The target was the molybdopterin synthase sulfur carrier subunit from the Terrabacteria group: MASRILKAVITHEMRPHRPMKIAIKLFAGLRDRAGTGDLSVELPEGATVRDAIEAAQHNAPKKWAAPTSLMAAVNNEYVEFTDTVADGDELALIPPVSGG

The starting binder was a nanobody, numbered sequentially along its chain: QVQLQESGGGLVAAGGSLRLSCAASGNISNIFWMGWYRQAPGKERELVASITSEGRTKYADSVKGRFTISRDNAKNTVYLAMASLKPEDTAVYYCAAYKYLDGGVISPGIRGEYYWGQGTQVTVSS

This is the structural model for those sequences.
Amino acid sequence: MASRILKAVITHEMRPHRPMKIAIKLFAGLRDRAGTGDLSVELPEGATVRDAIEAAQHNAPKKWAAPTSLMAAVNNEYVEFTDTVADGDELALIPPVSGG
Amino acid sequence: QVQLQESGGGLVAAGGSLRLSCAASGNISNIFWMGWYRQAPGKERELVASITSEGRTKYADSVKGRFTISRDNAKNTVYLAMASLKPEDTAVYYCAAYKYLDGGVISPGIRGEYYWGQGTQVTVSS
């Protein structure tokens, strides 16, 4: 077991994988529910915007549920939830317009 | 600590099918994500397919429509059903899990780490 794991680590293509770090910015009601406007999330390789949202929900109070019309921006550009994120990205979660 | 046990690799003719399995054991709480990587001779390891604990899946473009990842939460096992196999699918396939670490009084935030299987060879003959 250990020797096969060591072999995988030795190959150049088995570079140690570090999690990506994503800064999530929460606004309006999301900020209020989370108790902060900022979250740091570590994500596995290939993670998407949706993965980032789910990770934040996994580690947040249960009342923190993503609205069905939530919008996202990465580095100040609107993105689809299926778009990937990269290490160091800033992900803004923009809640739906409050109807008053 | 998480242990990953892979099975299902082997030799198969082009156009054929295989099903890989990966059973997770040990401290399996808070596993957010499980997936399959592969490394072909002379190439970098690439993510092939992943599935989150809530069941959402992702696929590399090269395998979309041919591979299906699924998860049996009761058995803590993920499967990779591979169909319409091509010689370029030949690789060592590695199971991986990404587990969130509990936050803590010292380092608040959402952190995690990878766990890896030992790999299973898939060889597709032309």

The target site included a strand (Asp38 to Leu43), the loop after it (Pro44 to Thr48), a helix (Arg50 to Asn59), and nearby His17 and Pro19. The binder's CDR3 paired with the strand, while CDR1 and CDR2 approached the helix's charged end. All structures and binding outcomes here were computed, and none was measured. Each design made substitutions in the parent, the best binder up to that point.

The first design changed CDR3 tyrosine 98 to glutamate and glycine 112 to histidine. Tyr98 had packed against target Pro19, Glu42, Leu43 and Pro44, and both binder residues had hydrogen-bonded to Glu42. Probably, the pair left the binder binding much less tightly. No reliable pose emerged; charge repulsion or crowding could have been responsible.

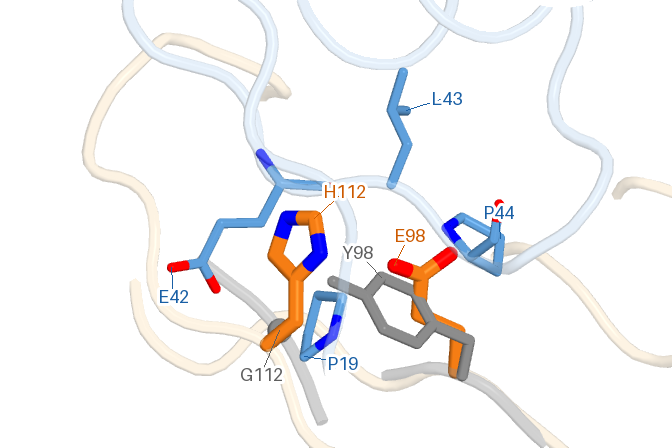
Tyrosine 98 to glutamate and glycine 112 to histidine near target Pro19 and Glu42 to Pro44, with old side chains gray, new ones orange and target residues blue. Throughout, dashed lines are the polar contacts of just the one model drawn; the description keeps to bonds found in a majority of the models.

Next, CDR3 tyrosine 100 went to aspartate and isoleucine 110 to threonine. Tyr100 had rested on target Ala55 and His58; Ile110 had touched Val41 and Asn59 and paired backbones with Ser40 and Glu42. The variant was predicted to be affinity-lowering. Its placement was uncertain, perhaps because both substitutions removed nonpolar surface.

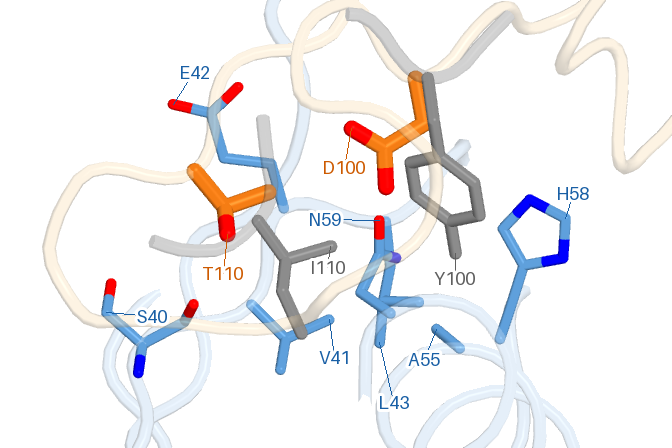
Tyrosine 100 to aspartate and isoleucine 110 to threonine near target Val41, Ala55 and His58.

Another design changed CDR2 glutamate 54 to arginine and CDR3 arginine 111 to tyrosine. The glutamate had lain near the target's own Glu54, and Arg111 against target Glu42. With both substitutions, modelled affinity was far lower. No dependable pose showed why removing a like-charge pairing had not been enough.

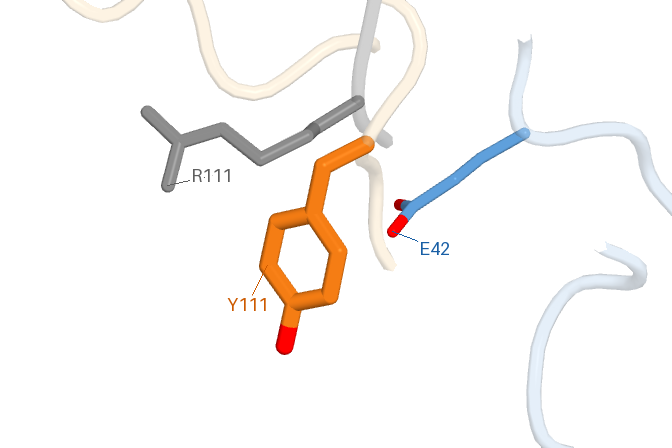
Arginine 111 to tyrosine beside target Glu42.

CDR2 threonine 52 to arginine came with CDR3 tyrosine 114 to glutamine. Thr52 had grazed target Asp51 and Glu54, while Tyr114 had covered His17, Pro19 and Pro44 and hydrogen-bonded to the Glu45 backbone. Predicted binding went down sharply. The complex was poorly defined, possibly through added bulk or the lost ring.

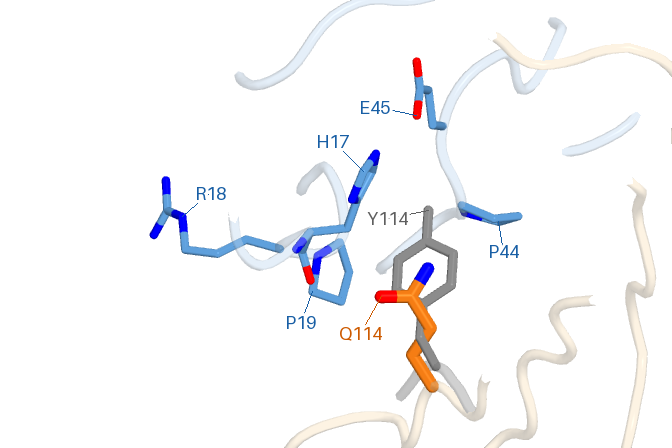
Tyrosine 114 to glutamine near target His17, Pro19 and Pro44.

CDR1 phenylalanine 32, which lay against target Pro44 and Asp51, then went to glutamine, alongside glycine 112 to proline. This probably left the binder holding the target far more loosely. No clear pose resulted. Proline lacks a backbone NH and restricts the chain, which may have disturbed the bond to target Glu42.

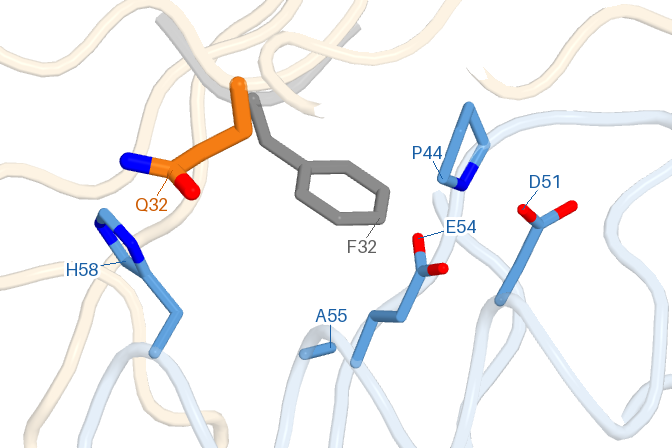
Phenylalanine 32 to glutamine near target Pro44 and Asp51.

CDR2 arginine 56 to asparagine was paired with isoleucine 110 to valine, beside the target strand. Arg56 had formed salt bridges with target Asp51 and Glu54, but also pressed against positively charged Arg50. The computation classed this variant as affinity-lowering. Without a trustworthy pose, the cause stayed open.

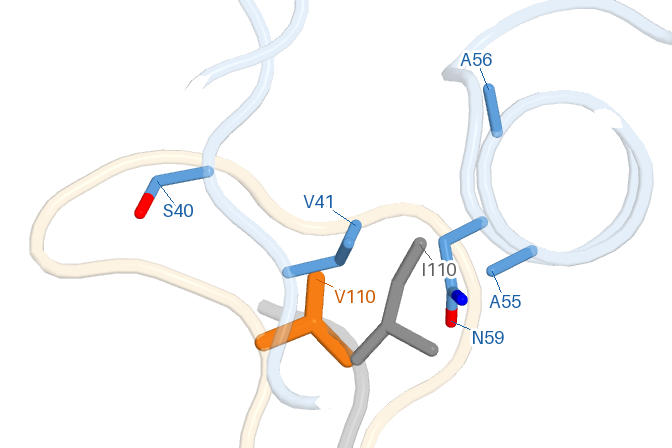
Isoleucine 110 to valine near target Val41 and Asn59.

Phenylalanine 32 to tyrosine and glycine 112 to tyrosine revisited the contacts with target Pro44, Asp51 and Glu42. Once they were in, expected affinity was much lower, and the binder had no settled position. All three designs replacing Gly112 had lost heavily, suggesting little room there, although each carried a second substitution.

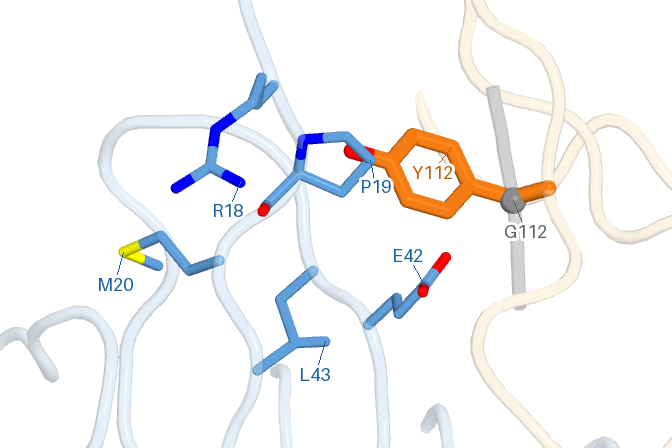
Glycine 112 to tyrosine near target Pro19 and Glu42.

CDR2 lysine 58 to asparagine accompanied tyrosine 100 to phenylalanine. Lys58 had touched target Thr48 and hydrogen-bonded to the Gly46 backbone; Tyr100 had lain on the helix. Predicted binding went up greatly, and this design became the parent. Asn58 only brushed target Gly46, while Phe100 packed against Leu43 and Ala55. A ring without a hydroxyl may have suited that nonpolar patch, though either substitution could have supplied the gain.

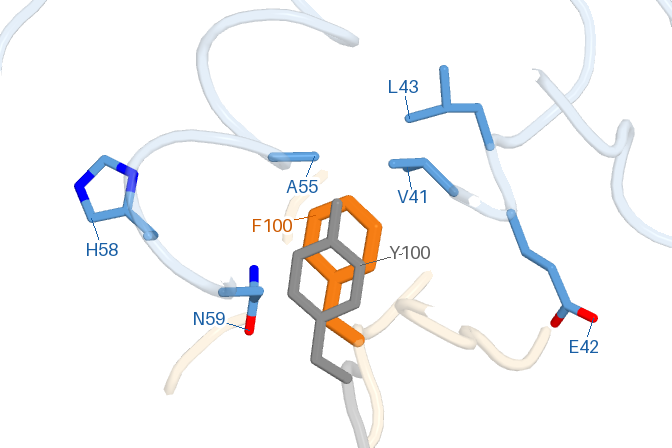
Tyrosine 100 to phenylalanine near target Leu43 and Ala55.

Tyrosine 98 to isoleucine, made alone, replaced the ring that spanned target Pro19 and Glu42 to Pro44. It probably left binding much weaker. No convincing pose remained, suggesting that hydrophobicity alone could not replace tyrosine's flat face and its hydrogen bond to the Glu42 backbone.

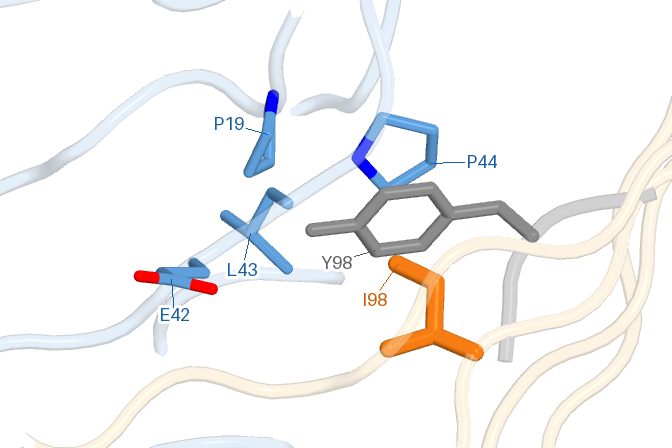
Tyrosine 98 to isoleucine near target Pro19 and Glu42 to Pro44.

Tyrosine 114 to asparagine exchanged the ring over target His17, Pro19 and Pro44 for a small amide. This was predicted to be affinity-lowering. Asn114 hydrogen-bonded to the target His17 backbone but lost the packing, and binder Phe32 left Pro44 and Asp51. The new bond apparently could not repay the lost surface.

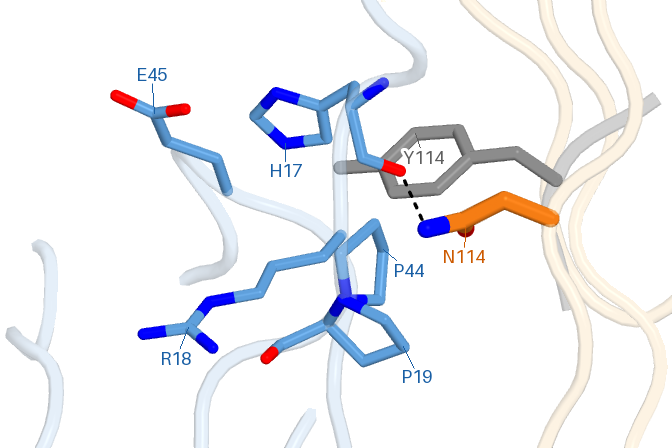
Tyrosine 114 to asparagine near target His17, Pro19 and Pro44.

Isoleucine 110 to serine altered a residue that now packed against target Leu39, Val41 and Asn59. With serine in place, computed affinity was far lower. Ser110 scarcely reached target Glu42, and its backbone bonds to Ser40 and Glu42 were gone. Nonpolar packing had probably helped hold the paired strands together.

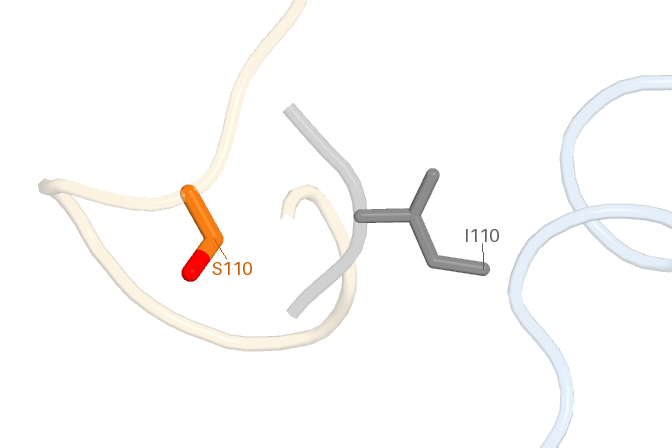
Isoleucine 110 to serine, with no target residue close enough to draw.

Arginine 56 to serine followed. In this parent, Arg56 still lay against target Arg50 but lacked its earlier salt bridges. Predicted binding went up, and serine was carried forward. Ser56 touched target Arg50 and hydrogen-bonded to Glu54, while binder Phe32 moved onto Glu54 and Ala55. Relief of charge repulsion was a plausible reason, though the earlier asparagine pair warned that neutrality guaranteed nothing.

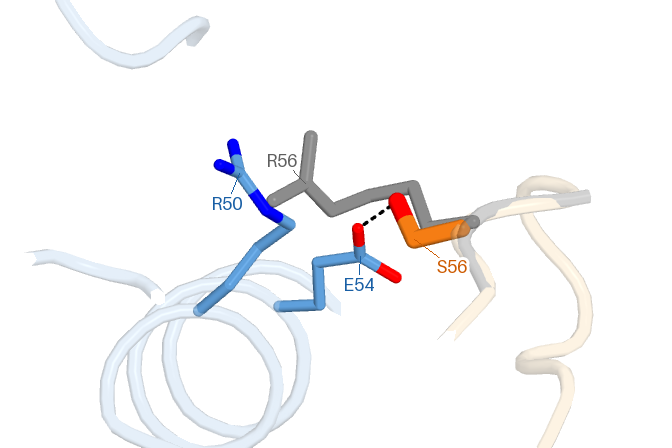
Arginine 56 to serine near target Arg50 and Glu54.

CDR3 aspartate 102 to serine was combined with isoleucine 110 to valine. Asp102 had no lasting target contact; Ile110 had touched target Val41 and Asn59. The pair probably left the binder binding more tightly, and this became the parent. Val110 kept the packing and backbone bonds, and Ser102 stayed clear of the target, so the contacts did not explain the gain.

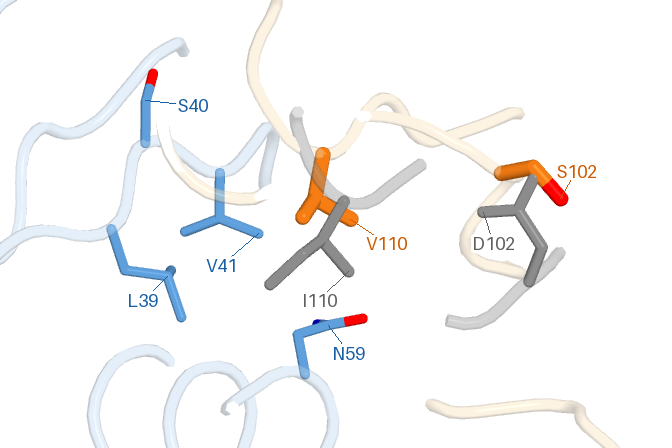
Isoleucine 110 to valine and aspartate 102 to serine, with target Leu39 to Val41 and Asn59.

Threonine 52 to alanine changed a residue that by now packed against and hydrogen-bonded to target Glu54. The variant was modelled as strongly affinity-lowering. Ala52 only skimmed target Asp51, and binder Phe32 slid from Ala55 toward Pro44. Threonine's hydroxyl had likely helped anchor CDR2 on the helix.

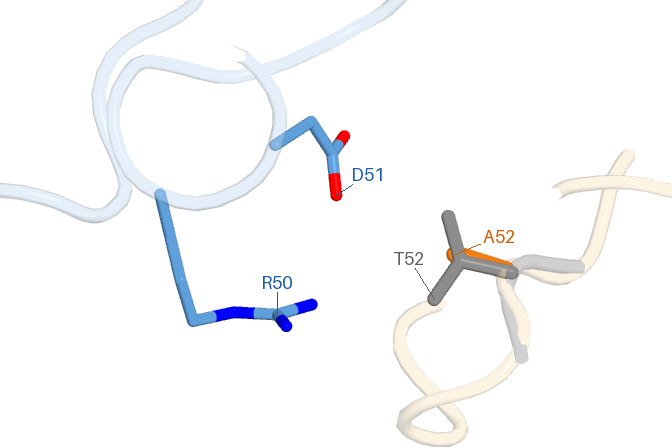
Threonine 52 to alanine near target Arg50 and Asp51.

Serine 56 to arginine came with tyrosine 98 to phenylalanine. The old residues had hydrogen-bonded to target Glu54 and the Glu42 backbone, respectively. With both substitutions, predicted affinity was lower. The binder shifted, Arg56 again met target Arg50, and Phe98 kept its packing without the hydrogen bond. Renewed repulsion, the missing hydroxyl, or both could have been the cause.

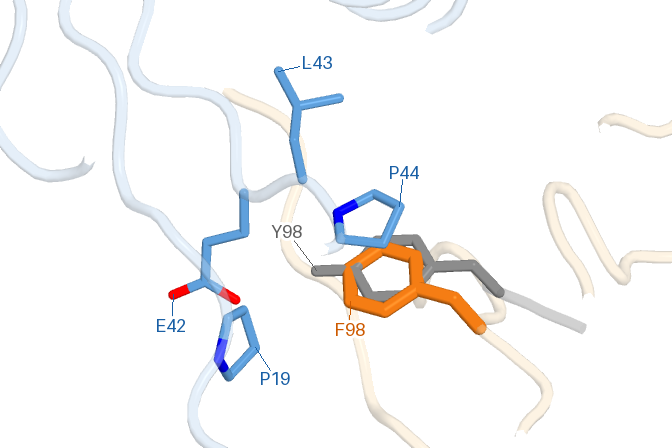
Tyrosine 98 to phenylalanine near target Pro19 and Glu42 to Pro44.

Tyrosine 98 to lysine was joined by CDR3 valine 105 to serine. Tyr98 had lain between target Pro19 and Pro44; Val105 had packed against Leu39 and Pro61 and paired backbones with Ser40. Expected binding dropped steeply. No firm pose was found, plausibly because two packing groups had become polar.

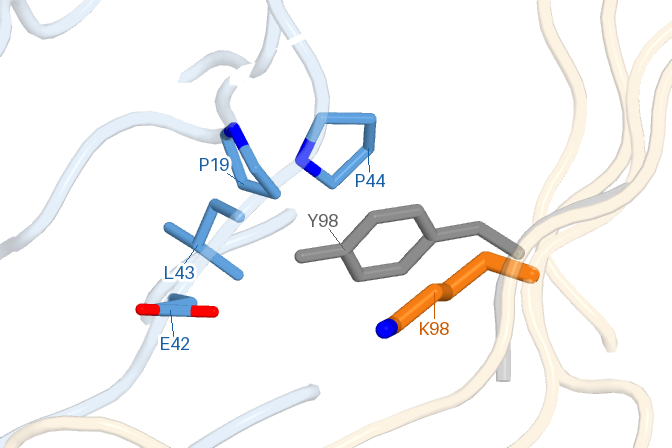
Tyrosine 98 to lysine near target Pro19 and Glu42 to Pro44.

Phenylalanine 100 went to leucine and valine 110 to serine. Phe100 had nestled among target Val41, Leu43, Ala55, His58 and Asn59, and Val110 had shared Val41 and Asn59. These probably left the binder binding far less tightly, with no dependable pose. Serine at 110 had already been costly alone, so leucine could not be judged.

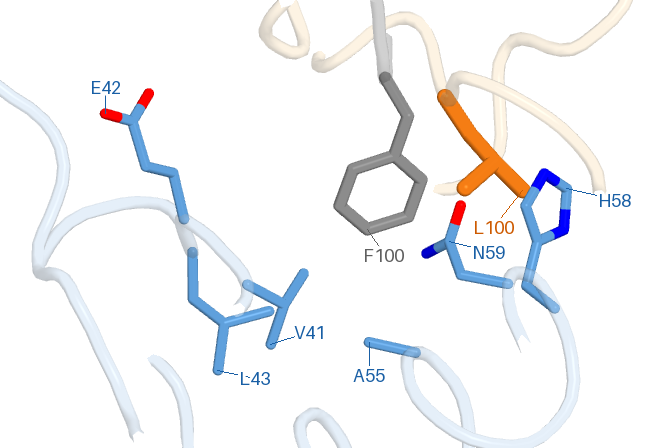
Phenylalanine 100 to leucine near target Val41, Leu43 and Ala55.

CDR2 serine 50, in faint contact with target Asp51, went to valine, as did phenylalanine 100 between the target's strand and helix. The variant was predicted to be severely affinity-lowering. Its position was unresolved; valine may have underfilled the ring's space or crowded position 50.

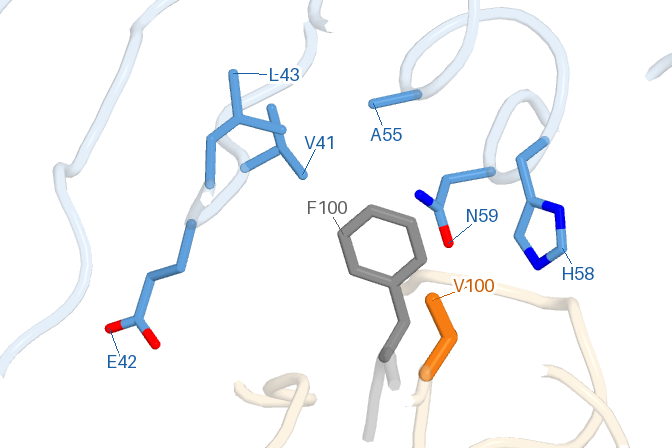
Phenylalanine 100 to valine near target Val41, Leu43 and Ala55.

Phenylalanine 32 to lysine and valine 110 to leucine replaced side chains resting on target Glu54 and Ala55, and on Val41 and Asn59, respectively. Once both were present, modelled affinity was much lower. The binder shifted and Lys32 found no steady partner, while Leu110 kept the strand contacts and added target Ala55. Lost aromatic packing or leucine's different shape may have unseated the binder.

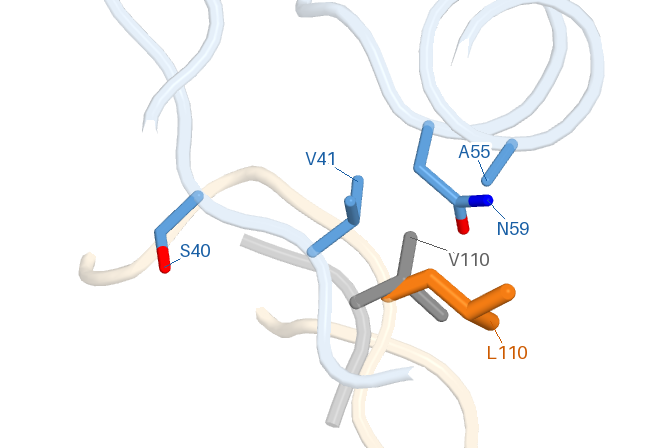
Valine 110 to leucine near target Val41, Ala55 and Asn59.

The best design overall carried binder Ser56, Asn58, Phe100, Ser102 and Val110. It was predicted to bind far better than the start, with a confidently modelled interface: QVQLQESGGGLVAAGGSLRLSCAASGNISNIFWMGWYRQAPGKERELVASITSEGSTNYADSVKGRFTISRDNAKNTVYLAMASLKPEDTAVYYCAAYKFLSGGVISPGVRGEYYWGQGTQVTVSS

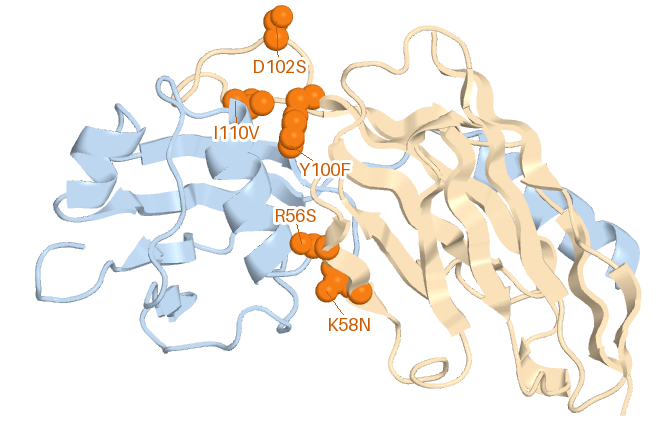
The final complex, with the target pale blue, the binder pale orange and the substituted side chains as orange spheres.

The predictions favored a CDR3 that paired with the target strand at Ser40 and Glu42, supported by valine or isoleucine at binder position 110. They favored binder tyrosines at 98 and 114 over target Pro19 and Pro44. Designs with binder Phe100 between strand and helix, and with Phe32, Val105 and Gly112 retained, also fared best, though that evidence came from paired substitutions.

At the target helix, the predictions favored small, neutral hydrogen-bonding residues: binder Thr52 and Ser56 for target Glu54, and, less certainly, binder Asn58, which finally bonded to target Thr48 and Asp51. They argued against a positive charge beside target Arg50, bulk at binder position 112, and trading the binder's aromatic or nonpolar packing groups for small polar ones.